# Tuning a minibinder against a bacterial phosphohydrolase

An aspartate sits in a loop beside a stretch of largely hydrophobic helical surface, offering hydrogen bonds to any partner that reaches it. This site belongs to the target, a metal dependent phosphohydrolase from Paenibacillus curdlanolyticus.

Target sequence: MIPLSTLTKAILIATEIHDGQTDKGGNPYILHPLRLLTKASTEDERIVAVLHDVLEDTSYRLQDLVTDGFSQSILDALTALTKLEGESYESFIVRIKQNELATKVKILDIADNMDISRIPTPSEQDIKRIEKYQQALRILYR

Starting 75-residue binder: SREARARGRAALARLSPDDREALRVAFVDQPEERRDLLFRELLEGLGPRLSPETRAWLVDLREMVRILAEERAAQ

Co-folded model of the target and the binder:
Amino acid sequence: MIPLSTLTKAILIATEIHDGQTDKGGNPYILHPLRLLTKASTEDERIVAVLHDVLEDTSYRLQDLVTDGFSQSILDALTALTKLEGESYESFIVRIKQNELATKVKILDIADNMDISRIPTPSEQDIKRIEKYQQALRILYR
Amino acid sequence: SREARARGRAALARLSPDDREALRVAFVDQPEERRDLLFRELLEGLGPRLSPETRAWLVDLREMVRILAEERAAQ
Repeated sequence: MIPLSTLTKAILIATEIHDGQTDKGGNPYILHPLRLLTKASTEDERIVAVLHDVLEDTSYRLQDLVTDGFSQSILDALTALTKLEGESYESFIVRIKQNELATKVKILDIADNMDISRIPTPSEQDIKRIEKYQQALRILYR
Repeated sequence: SREARARGRAALARLSPDDREALRVAFVDQPEERRDLLFRELLEGLGPRLSPETRAWLVDLREMVRILAEERAAQ
């Protein structure tokens, strides 16, 4: 049969892992990584964008992606995009900055997360997250 | 079916412009045969392992993508 493209495999994985998850506006969470596709410039950026949150699920491991044929460049970017235990947000962003592919995807991720129009009644915590995101962007653009 | 199509139109009408654009880039801009393969894998392959809510949304998603593809072809 015709083999699945790498992007198709990524969409299938993200759909399964994010099953049952909703965003803060109550929409299916999978819409978030799909929106990042519109902003990504390369196939690797699209694949990383779609998968950028799947390793937060403790039941899904990096080795599973290796058996599906994702390149080491993609695997490295996904590892960089996954926050470490005990890591501060600033340290996380500084570490992401060291990986070019991860940086490009994180910028897209932050921009989508800053879109307050998808949050009908933004809380004080939502506003504080926006400030955190603005600082992260200043670091990533250096 | 006509019922599935009507649900797809209603679902599409509720999406933001950004979400509609996301569907175009992710699905409509793909060649038709690749798009068909993806939805076959989502619904027939993965679907039995997904929650009923996600399966229902994927059915609506397929219809939304079909509608968007037809709109592009008519332009």

All structures, and all judgments of whether binding rose, fell or held, came from computation rather than experiment.

Initially, the binder's S51 and T54 hydrogen-bonded to that aspartate, target D19. Binder helix 2 lay against target L34, R35, L37 and T38, helix 3 ran from target L4 to E16, and helix 4 reached target P28, I30 and L31. Each variant added mutations to the running best binder and was compared with it.

## 1. R34E and L46V

In binder helix 3, R34 grazed target S5, while L46 packed against target T15 and E16. The variant outperformed the start in silico and became the running best.

E34 hydrogen-bonded to target S5, including its backbone, and T8; V46 kept only E16. A carboxylate suits hydroxyl and amide donors, a plausible reason for the gain, although neither mutation was tested alone.

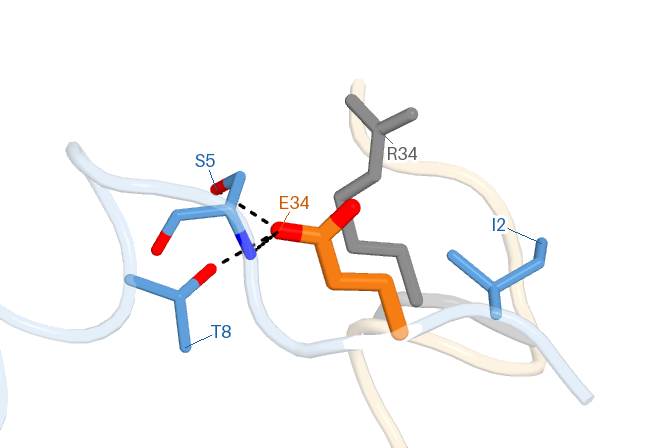
R34E beside target I2, S5 and T8, with the old side chain gray, the new one orange and target residues blue. In every panel, a dashed line is a polar contact in that particular model; the text follows the consensus of the predictions, so the two can differ.

## 2. L37K and L38I

Also in helix 3, binder L37 rested on target L4, and L38 on target T8 and L12. The pair was expected to help and was carried forward.

K37 retained L4 and added a hydrogen bond to the target's I2 backbone, while I38 kept only T8. Lysine's greasy stem and polar tip may suit this chain end.

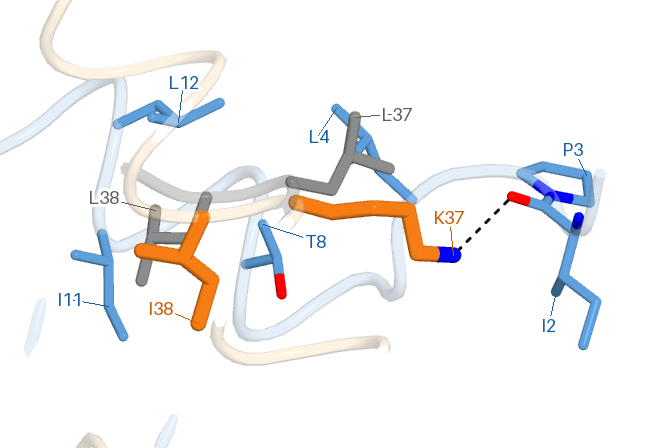
L37K and L38I with target I2, P3, L4, T8, I11 and L12.

## 3. Q30R and E33S

Binder Q30, in a loop, brushed target L7 and T8; E33, in helix 3, had no lasting partner. This variant underperformed badly in silico.

R30 packed against target L7, and S33 remained unengaged. These contacts do not explain the drop.

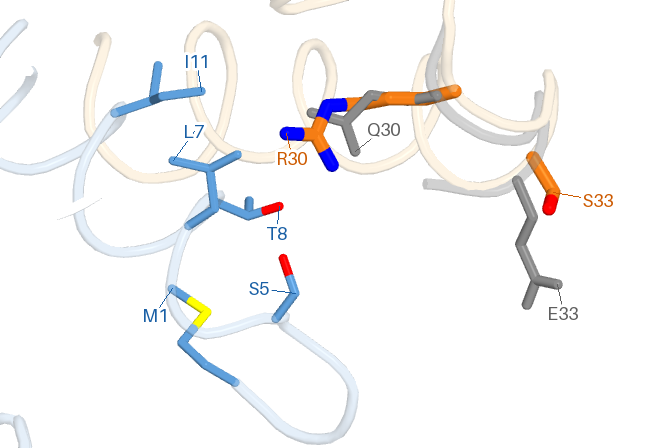
Q30R and E33S near target S5, L7, T8 and I11.

## 4. E21A and L50H

Binder E21, in helix 2, leaned on target T38, and the loop residue L50 covered target E16 and D19. Replacing both was expected to hurt greatly.

A21 hardly reached T38 and H50 found no stable contact. Lost packing at either position could have been responsible.

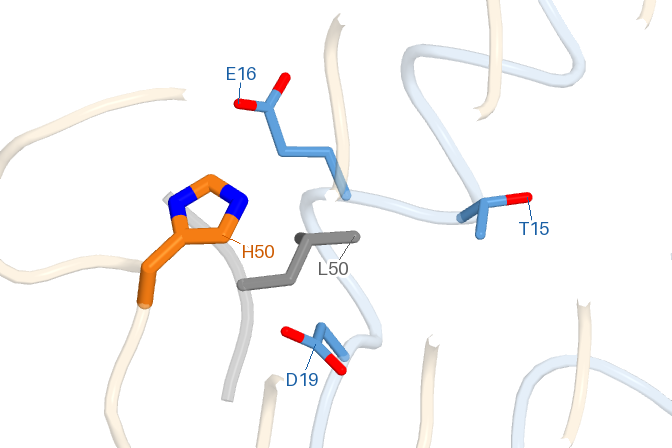
L50H with target T15, E16 and D19.

## 5. E21I and A22P

Next to binder E21 and its contact with target T38, A22 nestled against target L34 and R35. In silico, the variant fell far short of the running best.

I21 lost T38, which P22 added to its contacts. Proline lacks the amide hydrogen that helices rely on, so it may have distorted helix 2.

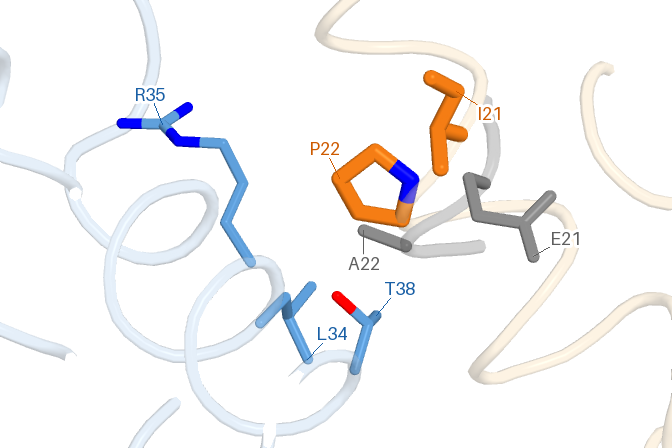
A22P and E21I facing target L34, R35 and T38.

## 6. V25F and L58R

Binder V25, in helix 2, touched target L37 and T38; L58, in helix 4, touched target T15. The variant underperformed by a wide margin in silico.

F25 additionally reached target R46, and R58 traded T15 for a salt bridge with target D19. Helix 2 gained some packing, but binder E21 lost T38, and R49 and L50 lost E16. The larger side chains may have shifted the binder.

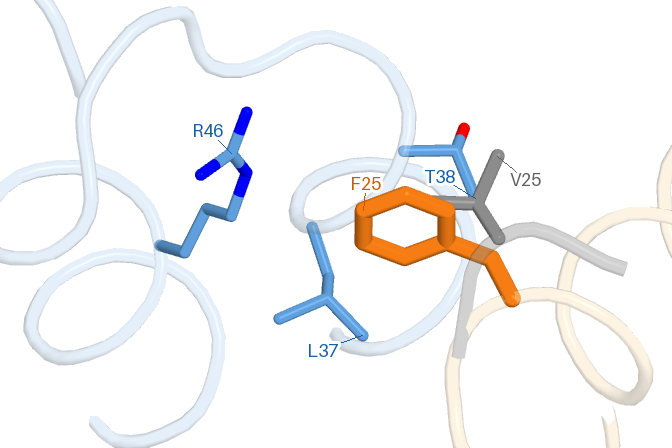
V25F with target L37, T38 and R46.

## 7. D19E and F27H

In helix 2, the binder's own D19 formed a salt bridge with target R35, while F27 skimmed target L34. These mutations were expected to hurt severely.

No reliable binding arrangement emerged, leaving the cause uncertain. Keeping the negative charge was not enough to preserve the modelled complex.

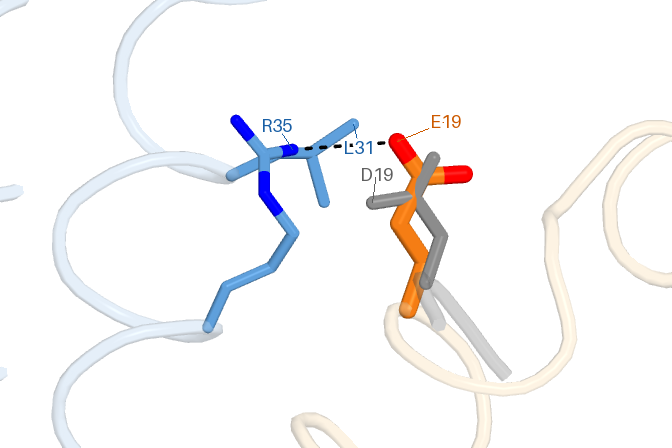
Binder D19E with target L31 and R35.

## 8. E41R and T54Q

Binder E41, in helix 3, packed against target L4 and L12, and T54, in helix 4, hydrogen-bonded to target D19. The variant heavily underperformed in silico.

R41 kept only L12, while Q54 bonded to the aspartate's backbone. Despite a few new contacts, binder E21 lost T38 and L50 lost E16, suggesting a disturbed fit.

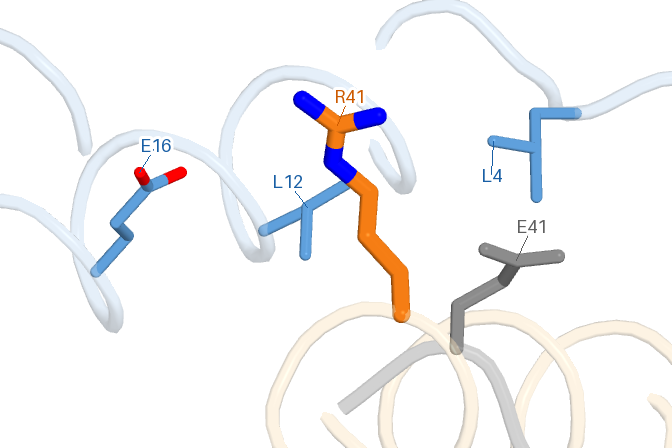
E41R with target L4, L12 and E16.

## 9. E34S and E41V

Binder E34 hydrogen-bonded to target S5 and T8, and E41 lay across target L4 and L12. Shortening both was expected to hurt substantially.

The complex could not be modelled with confidence. Serine and valine may have lacked the reach of the two glutamates.

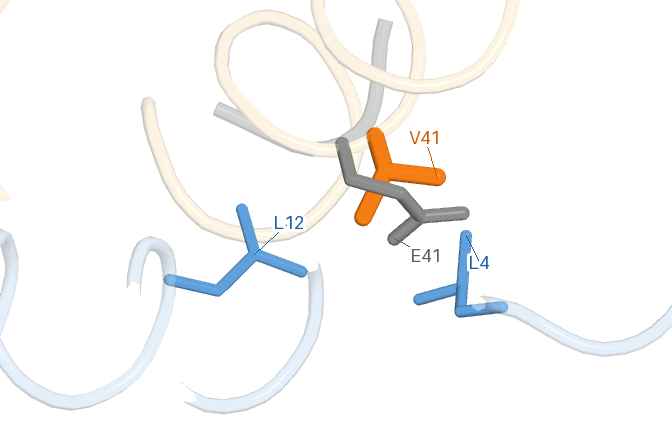
E41V with target L4 and L12.

## 10. A22L and K37H

Binder A22 sat against target L34 and R35, while K37 contacted target L4 and the I2 backbone. A large underperformance followed in silico.

H37 lost the hydrogen bond. L22 reached target T38, but binder E21 lost that contact and V25 lost target L37. Like proline, leucine may have crowded a spot suited to alanine.

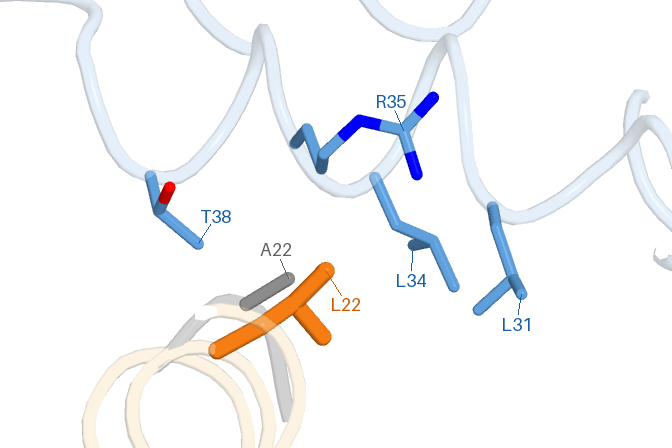
A22L with target L31, L34, R35 and T38.

## 11. A4R and D18S

Binder A4, in helix 1, had no regular target contact. D18, in helix 2, formed a salt bridge with target R118 but lay near the like-charged target D115. This variant outperformed the running best in silico and replaced it.

R4 stayed unengaged and S18 merely brushed target R35. Elsewhere, binder K37 gained packing with target I2, and I38 with I11. Relieving repulsion may have outweighed the lost salt bridge, though A4R could also have contributed.

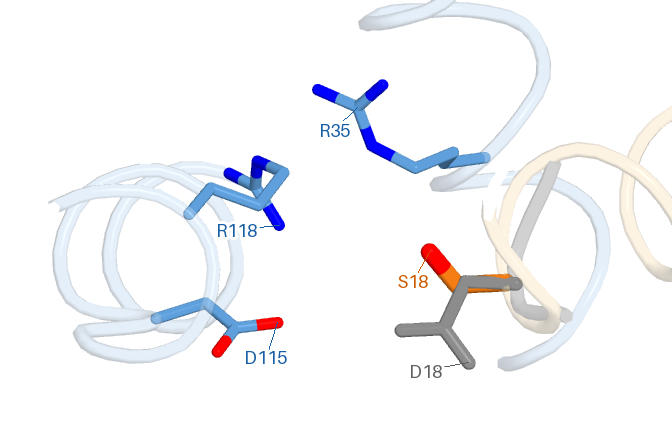
D18S with target R35, D115 and R118.

## 12. A22V and E41L

Binder A22 faced target L34 and R35, and E41 faced target L4 and L12. The two hydrophobic replacements were expected to hurt considerably.

L41 kept both partners. V22 added target T38, while binder E21 lost T38, V25 lost target L37, and E34 lost a hydrogen bond to S5. The resemblance to A22L again suggested crowding.

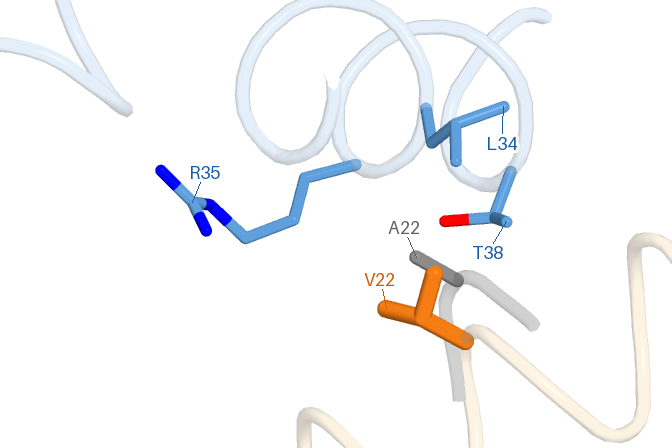
A22V with target L34, R35 and T38.

## 13. S51T and E53K

Binder S51, in the loop before helix 4, hydrogen-bonded to target D19 through backbone and side chain; E53, in that helix, had no consistent partner. Predicted binding was about unchanged, so the running best stayed.

T51 preserved both bonds, presumably because it retained a hydroxyl, and added packing. K53 remained unengaged.

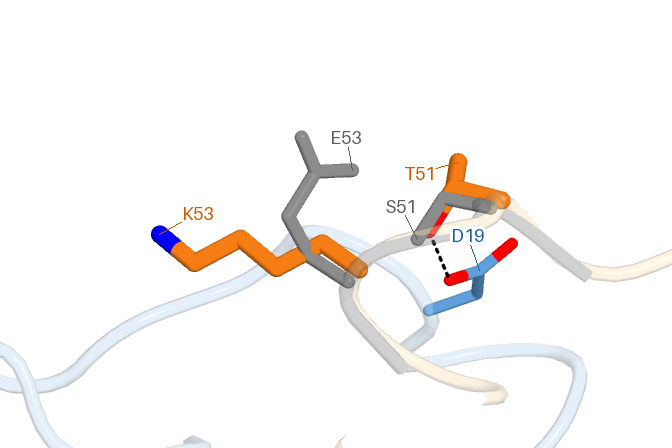
S51T and E53K near target D19.

## 14. E21Q and S51T

Binder E21 rested on target T38, and S51 held target D19. The variant roughly matched the running best in silico and was not adopted.

Both contacts survived, although binder I38 lost target I11. Glutamine's tolerance suggested that shape mattered more than charge at position 21.

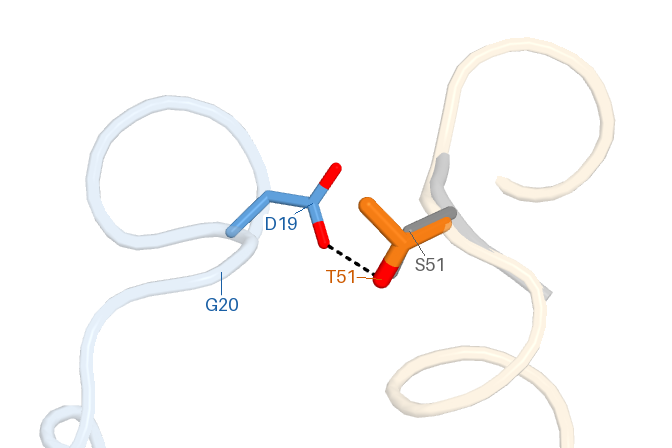
S51T with target D19 and G20.

## 15. I38V and V46Y

In helix 3, binder I38 packed against target T8 and I11, while V46 only grazed target E16. This combination was expected to hurt sharply.

The binder found no dependable placement. Valine may have underfilled its site, or tyrosine overfilled its own.

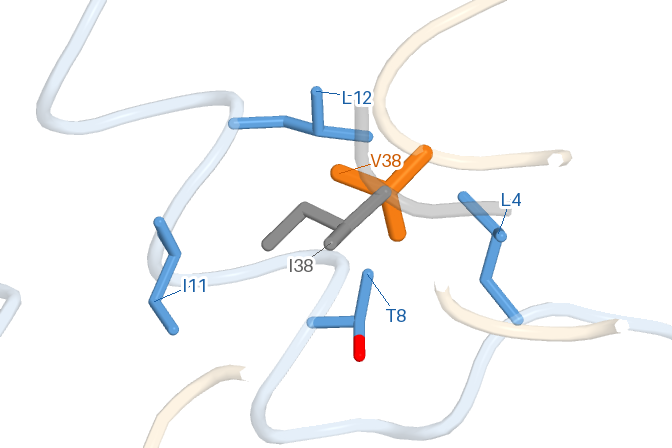
I38V with target L4, T8, I11 and L12.

## 16. L15Y and V25S

Binder L15, in a loop, lightly touched target L31, and V25 covered target L37 and T38. The variant markedly underperformed in silico.

Y15 packed against L31, but S25 kept only T38. Binder F27 also lost target I11, and E34 the S5 backbone. Serine was perhaps too small and polar to cover a leucine.

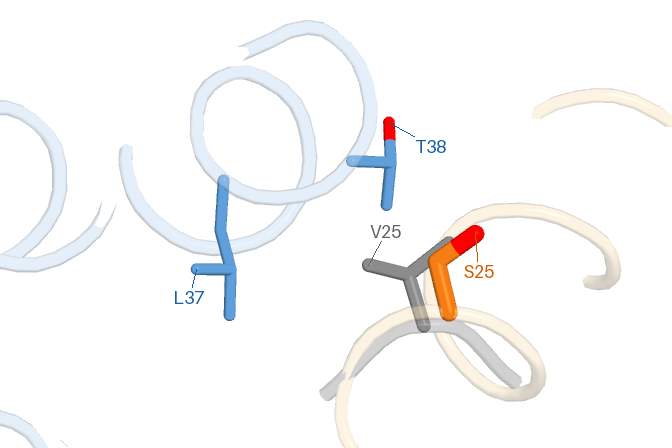
V25S with target L37 and T38.

## 17. T54Q and W57F

In helix 4, binder T54 hydrogen-bonded to target D19, and W57 spanned target P28, I30 and L31. These mutations were expected to hurt a great deal.

Q54 made no hydrogen bond to the aspartate, the smaller F57 missed L31, and several helix 3 contacts slipped. Either mutation could have loosened the fit.

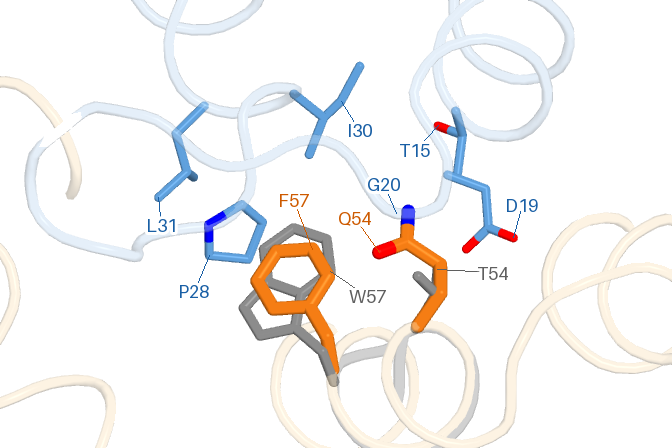
W57F and T54Q with target D19, P28, I30 and L31.

## The resulting design

The overall best was variant 11, carrying A4R, D18S, R34E, L37K, L38I and L46V. It far outperformed the start in silico, with a confidently predicted interface.

Final sequence: SRERRARGRAALARLSPSDREALRVAFVDQPEEERDKIFRELLEGVGPRLSPETRAWLVDLREMVRILAEERAAQ

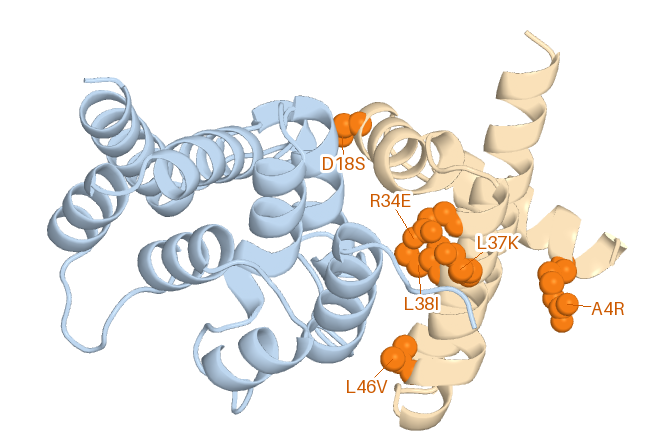
The final complex, with the target pale blue, the binder pale orange and side chains that differ from the start as orange spheres.

## What this target wants

Because mutations came in pairs, individual preferences remain inferences. Around target D19, the predictions favor serine or threonine at binder position 51, threonine at 54 and leucine at 50. Near the target's N-terminus, they favor E34 bonding to S5 and T8, and K37 reaching the backbone, at P3 in the final model.

Packing was carried by binder F27 and I38 on target I11, E41 and L42 on L12, L42 and L58 on T15, and W57 on P28, I30 and L31. Against target L34 through T38, the predictions favor glutamate or glutamine at binder position 21, a small alanine at 22 and a medium-sized hydrophobic valine at 25. Salt bridges joined binder D19 to target R35 and binder R49 to target E16.

The predictions argue against enlarging binder A22, replacing E41, shrinking W57 or placing an acid near target D115. Extra contacts alone did not signal improvement: several came with losses elsewhere and much weaker predicted binding.